Student: The target is a thioredoxin-like fold domain-containing protein from Nitratifractor.

Target sequence: MKKFFALLFLASSLLFAGGSESNTTAATPEKSEGIVKFSKTIPYTGRPIMLIFDSHTCPYCDKMKRELNEDPTLNRIAQDFDIYRIPRDDQFAYTVLGVPTTTQNLQMLYKVKVTPYVVLLNPKGKTMWKLPGYVKPYVLGKIMEFVEGVDKGTYKKEQWKEYLRKNGII

Starting minibinder sequence: QLFSAASMPALFRRLRREIRERFGDDVDDAEVDQIIRGFLITLIQQGGDDASFDALARFLINQFDD

Modelled complex:
């Protein structure tokens, strides 16, 4: 859990709140931003999972979500994942992989201190990578490919440094 | 059989034991205790039972497994 590569970028407070304000939470389907979903239920599907902890006033969160939809290479990789946002500035009750939980419990579990904050889980819900802060589409895509490669047996989890080095990330 | 607030001490000890038996010295005891309490409080408040406790145990073990 303690081994992760982090590129820390300072996220400034901005005047614009991201996201949509919906007042129909109980009777309305959960909202989505293209490939990035919002859902209070995060089920097993046999696919790896990406959690994006974001906030309403986070320009780099908006940039990352936009790039997941619009960068052709990153979008192609991302189509293999179930991708969910977890807004830090709202307190929701979730069911994650059959577990009733909350925004606070998830933030405490993953030690979320900054946004964007990405958690990658394999199809069985094992934490594969914790990524604090914004990274460019190339970097995010390579990390996601590595996580898939570990799940498929192409890589061992311990090879993450060598993988990042061979791909020019570190 | 839904759990109640009276279930908390037994569930906490059971879950803590499972995590420590699998991960031993690789986890910080204070961190683990805080996480377990937060998740168990939510489980009990949401009307949890043995099945949801089993799901919680599996989920948390997967987060600590390096």

Tutor: All the structures and binding effects here are computed predictions, not measurements.

Student: True or false: mutating the binder with Q34R, G38P and D66N strengthens binding.

Tutor: False; predicted binding is essentially unchanged. R34 hydrogen-bonds to the backbone of target M108 but sits near the like charge of K111. P38 keeps the backbone bond to target N105, and N66 gains a hydrogen bond to K157. Meanwhile, binder T42 and L43 lose their packing against target P100, so gains and losses may cancel. The starting design remains the template.

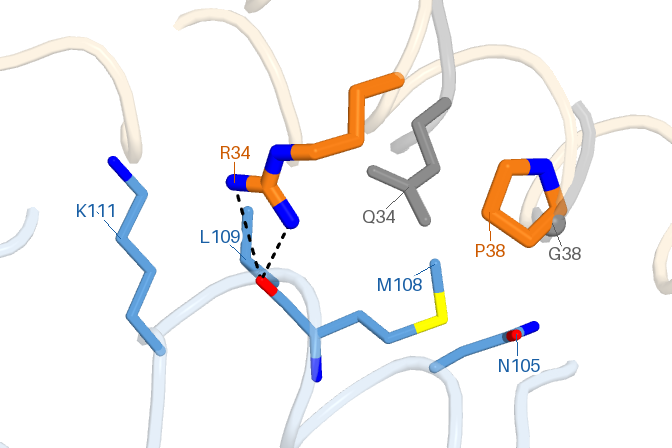
Q34R and G38P near target N105, M108 and K111, with old side chains gray, new ones orange and target residues blue. Only one of the repeated predictions is pictured each time, with dashes for its possible hydrogen bonds; some don't hold up in repeat predictions, and the text doesn't count them.

Student: Good or bad for binding: I35K, F39W, A55E and Q63L?

Tutor: Very bad, by prediction. The variant cannot be placed reliably, so only the old contacts offer clues. Binder I35, F39 and Q63 all rest against target L109. A charge at 35 and a larger ring at 39 may disturb that hydrophobic patch, while leucine cannot make Q63's side-chain hydrogen bonds.

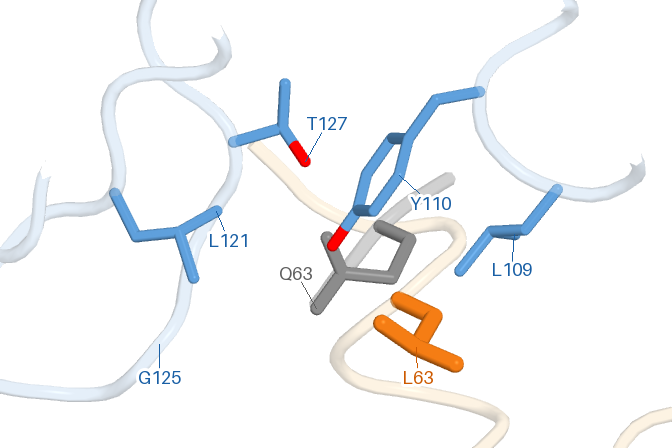
Q63L laid onto the template's pose, near target L109, Y110, G125 and T127.

Student: Could you help me understand how E31K, I35L and F59Y affect recognition of the target?

Tutor: Predicted recognition suffers greatly. K31 loses the salt bridge to target K111, while L35 still meets L109. Y59 keeps its hydrophobic contacts with target V96, L97, V99 and L109 and adds a hydrogen bond to Y110. Burying its hydroxyl may cost more than that bond repays, but no mutation is isolated here.

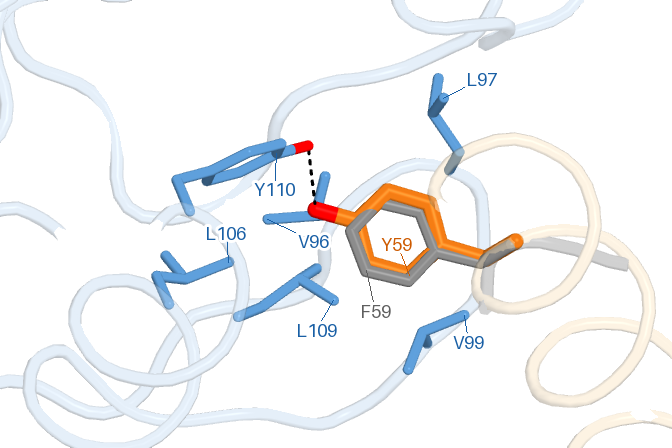
F59Y near target V96, L97, V99 and Y110, with the old binder laid onto the new pose.

Student: Comment on whether Q34L, L43F, F59Y and D65L favour or disfavour binding.

Tutor: They are predicted to disfavour it strongly. The binder shifts, L65 gives up the salt bridge to target K126, and L34 and F43 only graze target M108 and P100. Y59 again bonds to target Y110, so an extra hydrogen bond is no guarantee of a better interface.

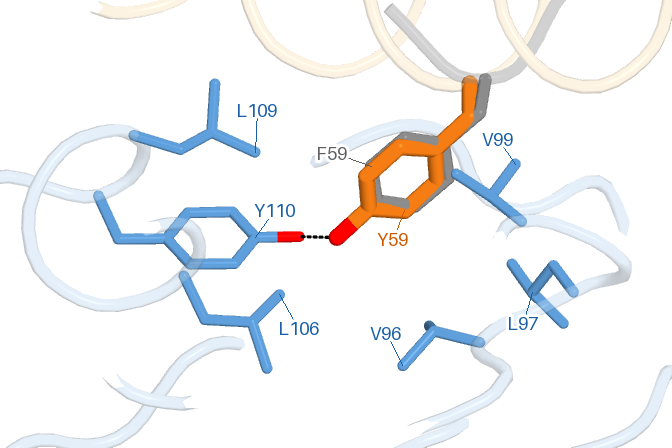
F59Y among target V96, L97, V99, L109 and Y110.

Student: How would binding shift if the binder took on F39I, L56A and F64I?

Tutor: It would be expected to weaken sharply, and no dependable pose emerges. In the template, F39 spans target V99, T101, N105 and L109, and L56 also covers V99. Shrinking both plausibly hollows out the interface. Binder F64 has no steady target contact to lose.

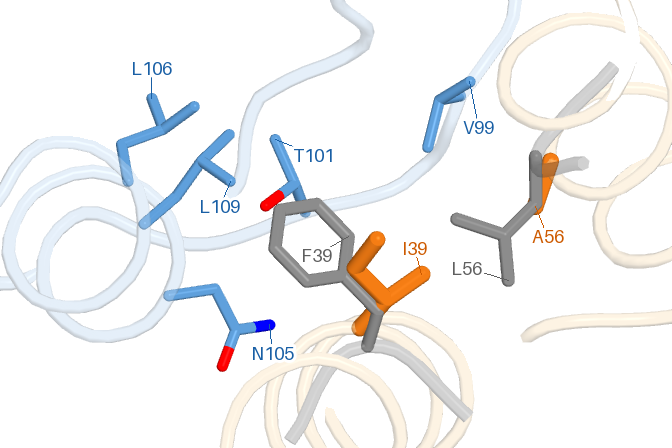
F39I and L56A laid onto the template's pose, near target V99, T101, N105 and L109.

Student: Do Q34A, L56R, F64Y and D65N improve complementarity at the interface?

Tutor: No, modelled binding worsens greatly, and the placement is uncertain. Arginine may be too long and polar to replace L56 against target V99. The variant also trims the side chain lying on target M108 and removes the charge that pairs with K126.

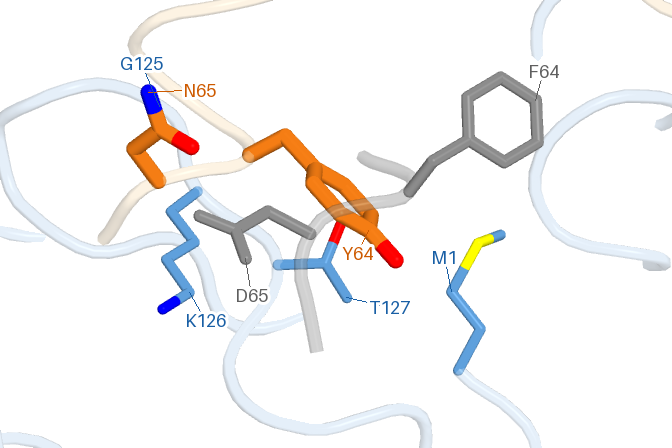
F64Y and D65N laid onto the template's pose, near target G125, K126 and T127.

Student: True or false: E31L, I35T and D65F strengthen binding.

Tutor: False; predicted binding gets weaker. L31 and F65 lie against target K111 and K157, but the salt bridges to K111 and K126 are gone. T35 still meets target L109, while binder L56 loses its packing with target V99. The new nonpolar contacts apparently do not cover these losses.

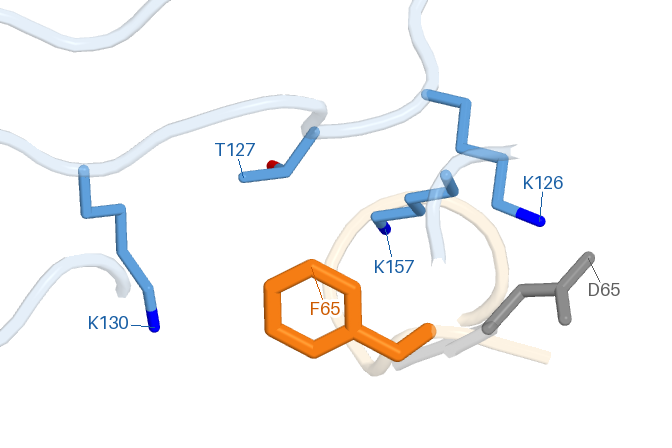
D65F near target K126, T127, K130 and K157.

Student: Good or bad for binding: E31R, L56F, L60Y and Q63E?

Tutor: Bad, by a wide predicted margin, with no trustworthy pose. Aromatic rings at 56 and 60 may crowd target V99 and L109. Glutamate also lacks the amide with which Q63 can donate a hydrogen bond to the backbone of target G125. The template is still the starting design.

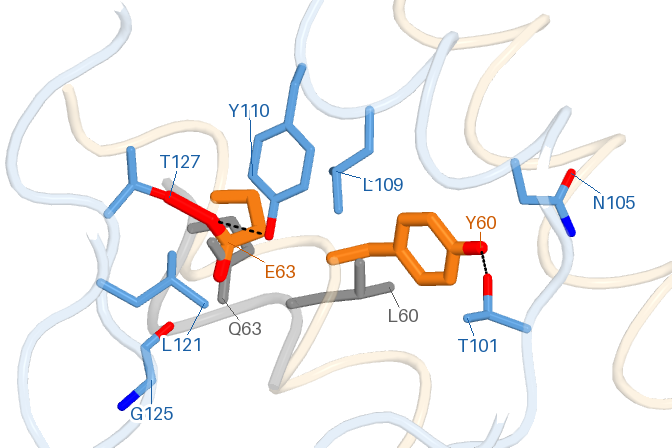
Q63E and L60Y near target L109, Y110, G125 and T127.

Student: I wonder what I35V, Q63N and D66S do to recognition.

Tutor: Predicted recognition improves. V35 touches target M108 as well as L109. The shorter N63 keeps contact with target L109 and T127, exchanging hydrogen bonds to Y110 and G125 for one to K130. S66 settles against target T127, although binder L43 loses its packing with target P100. The smaller residues may seat better together, and all three join the template.

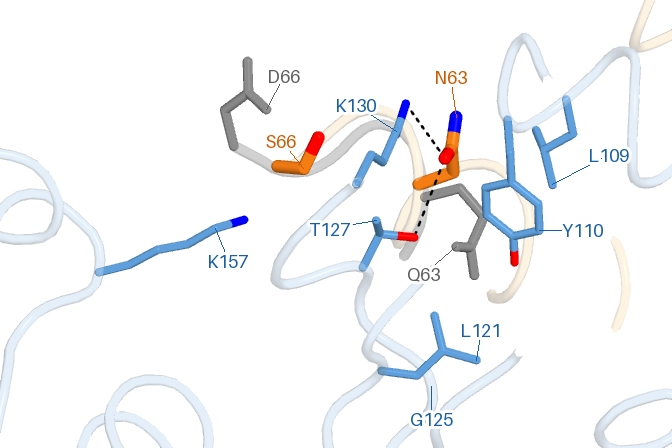
Q63N and D66S near target L109, Y110, T127 and K130.

Student: Comment on whether G38L, F39N, N63Y and S66W favour binding.

Tutor: They disfavour it in the prediction. N39 hydrogen-bonds to target N105 but loses the ring's broad packing, and binder V35 and F59 let go of target L109 and V96, respectively. W66 loses the contact with target T127. L38 gains packing against target N105 and M108, and Y63 bonds to the L109 backbone, apparently without making up the difference.

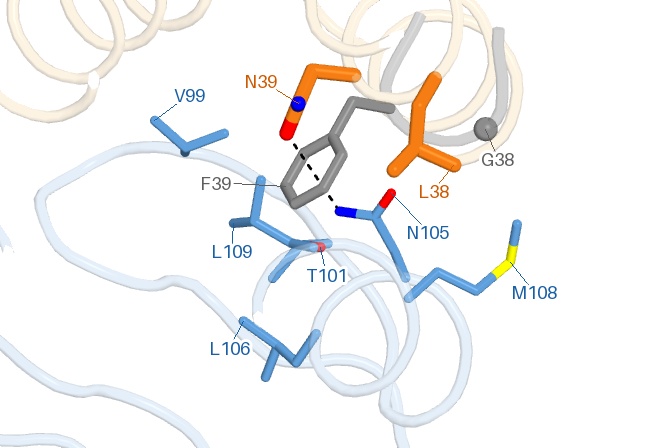
F39N and G38L near target V99, N105, M108 and L109.

Student: How would binding shift with V35I, F39I and F59L?

Tutor: It is predicted to weaken greatly. I35 keeps valine's contacts, but I39 no longer reaches target V99 or T101, and L59 loses V96, L97 and L106. Binder N63 also loses its bond to target T127. This suggests that hydrophobicity alone is insufficient, and that the reach of one or both rings matters.

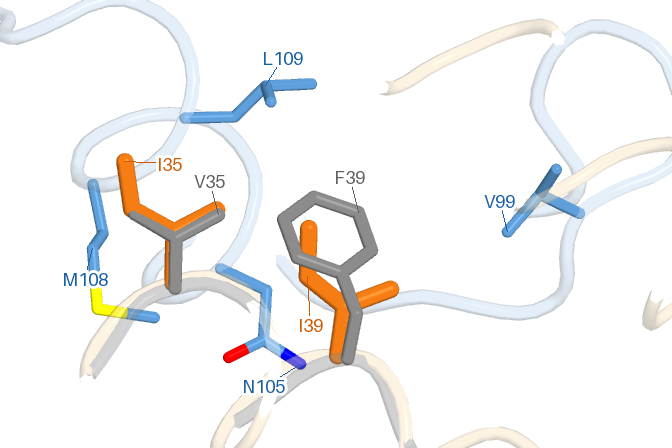
F39I and V35I near target V99, N105, M108 and L109, with the old binder laid onto the new pose.

Student: Do Q1S, S4T and E31R improve complementarity?

Tutor: No, predicted binding is about the same, and the template stays. Positions 1 and 4 make no lasting target contact. R31 trades the salt bridge with target K111 for a like-charge approach, but bonds to the L109 backbone. Binder N63 also gains bonds to target Y110 and G125. That salt bridge therefore seems replaceable.

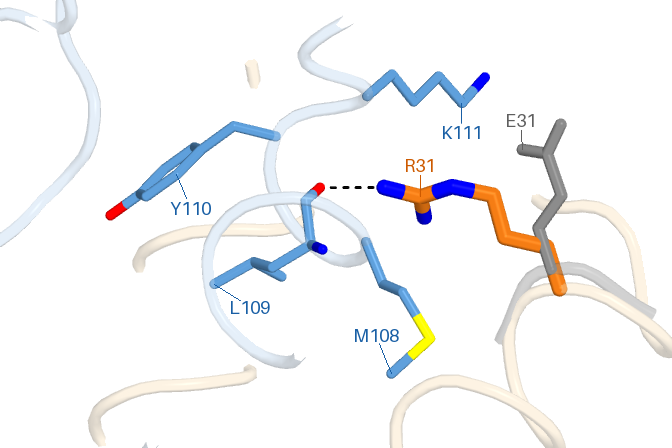
E31R near target M108, L109 and K111.

Student: True or false: F39W, A55M, L60F and N62S strengthen binding.

Tutor: False; computed binding is far weaker, and the variant finds no reliable position. Enlarging 39, 55 and 60 together may overfill the space around target V99 and L109. Serine may also fall short of the target K124 backbone, to which N62 bonds.

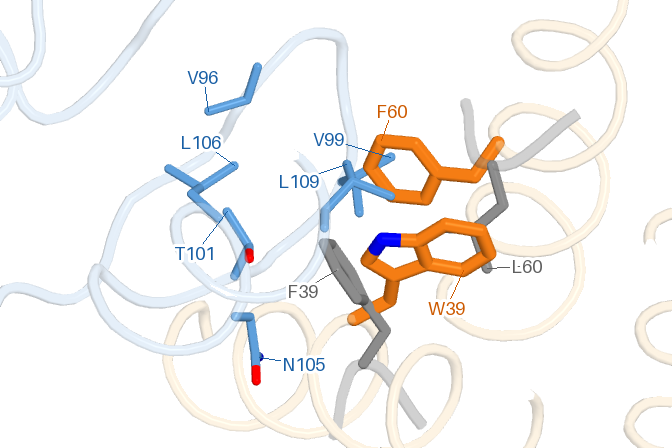
F39W and L60F laid onto the template's pose, near target V99, N105 and L109.

Student: Good or bad for binding: E31D, F39V and Q46M?

Tutor: Bad, with a large predicted loss and no clear pose. Valine probably cannot cover the surface that F39 does. However, the variant also shortens the acid paired with target K111 and alters the side chain against P100, so the cause remains open.

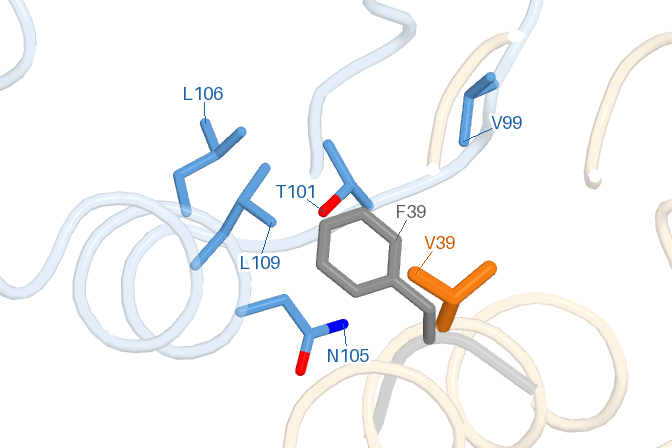
F39V laid onto the template's pose, near target V99, T101, N105 and L109.

Student: Help me understand the effect of Q34V, N63L, D65K and S66Q on recognition.

Tutor: Modelled recognition suffers badly, and the new contacts are unresolved. Leucine cannot reproduce N63's hydrogen bonds to target T127 and K130. K65 puts a positive charge where aspartate pairs with target K126, possibly turning attraction into repulsion.

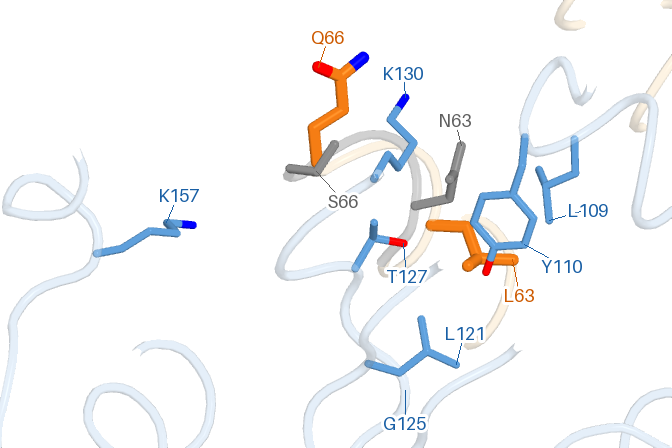
N63L and S66Q near target L109, T127 and K130.

Student: Comment on whether L2A, E31R, Q46R and N63Y favour or disfavour binding.

Tutor: They are predicted to favour it, and all four enter the template. Where Q46 simply rests on target P100, R46 also reaches A93 and hydrogen-bonds to T95 and the backbones of Y94 and T101. Arginine's length and multiple donors seem well suited to these strands.

Y63 gives up the bonds to target T127 and K130, but lies against L109 and Y110 and bonds to the L109 backbone. R31 bonds to the backbones of target M108 and L109, while A2 makes no steady contact. Since E31R appears in a neutral variant and N63Y in a losing one, R46 is a tempting explanation, but nothing isolates it.

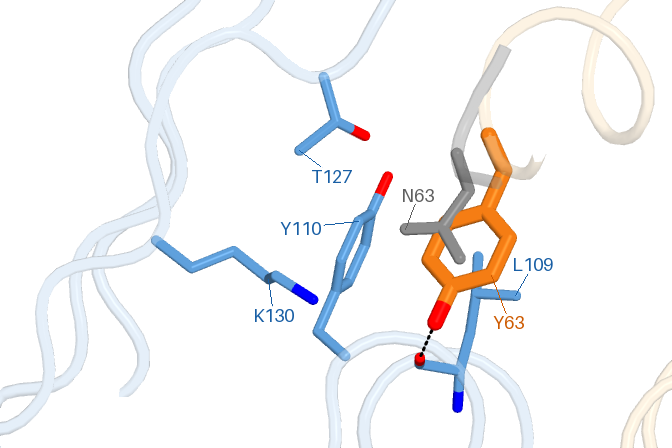
N63Y near target L109, Y110, T127 and K130.

Student: How would binding shift if the binder took on F39Q, R46S, A55T and L60F?

Tutor: It would be expected to weaken greatly. S46 loses arginine's hydrogen-bond network. Q39 forms bonds to target P100, T101 and N105 but abandons V99, M108 and L109, and binder F59 slips off target V96 and L97. Contacts at 55 and 60 change little. Polar bonds again seem a poor substitute for F39's packing.

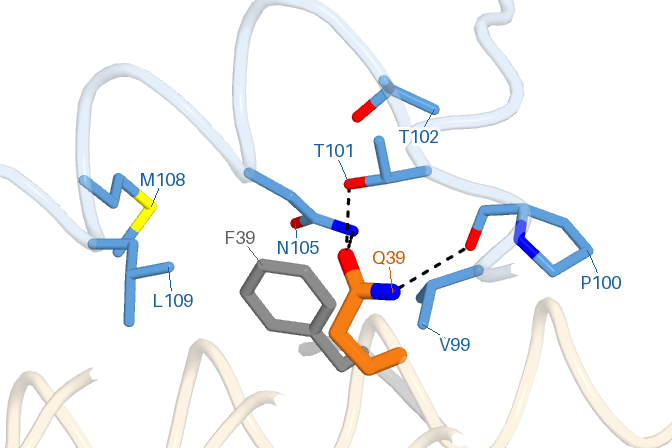
F39Q near target V99, P100, T101, N105 and L109.

Student: Do R16K, G24P and D65G improve complementarity?

Tutor: No, predicted binding is essentially unchanged, so they are not kept. Positions 16 and 24 have no steady target contact before or after. G65 loses the salt bridge and backbone bond to target K126, suggesting that this pairing contributes little in this template.

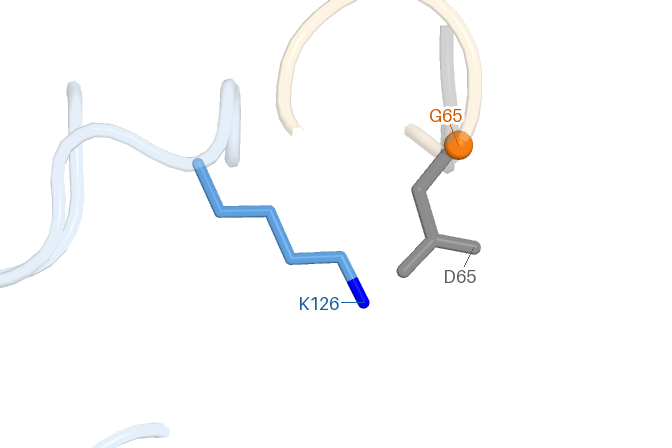
D65G near target K126.

Student: Which design comes out best overall?

Tutor: The one carrying L2A, E31R, I35V, Q46R, Q63Y and D66S relative to the start. It is predicted to bind far better, with a confidently modelled interface.

Final sequence: QAFSAASMPALFRRLRREIRERFGDDVDDARVDQVIRGFLITLIQRGGDDASFDALARFLINYFDS

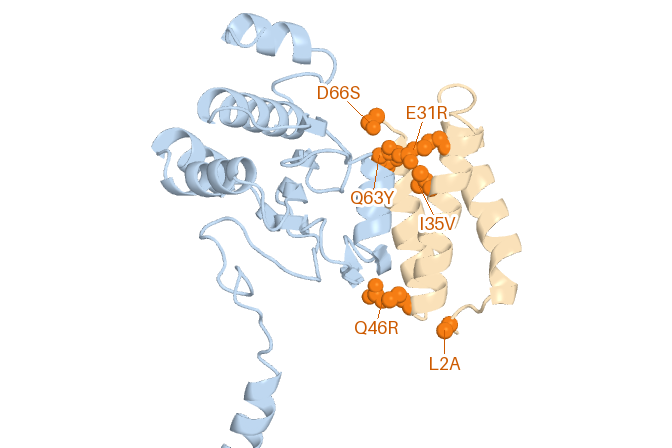
The final complex, with the target pale blue, the binder pale orange and side chains that differ from the start as orange spheres.

Student: What does this target want from a binder?

Tutor: The predictions favour a hydrophobic centre, with F39 on the binder's second helix and F59 on its third, supported by V35 and L56. Together they cover target V96, L97, V99, M108 and L109. Every variant replacing F39, L56 or F59 fares worse, though always alongside other mutations.

Around that centre, they favour hydrogen bonds, often to the target's backbone: arginine at 46 for the strands, asparagine at 62 for K124, and tyrosine or asparagine at 63, where packing and bonding combine. Binder G38 and T42 hold target N105. The outer salt bridges look negotiable, since position 31 accepts arginine and 65 accepts glycine.

The predictions argue against shrinking the central side chains, making them polar or charged, or crowding the centre with larger rings at 39, 56 or 60.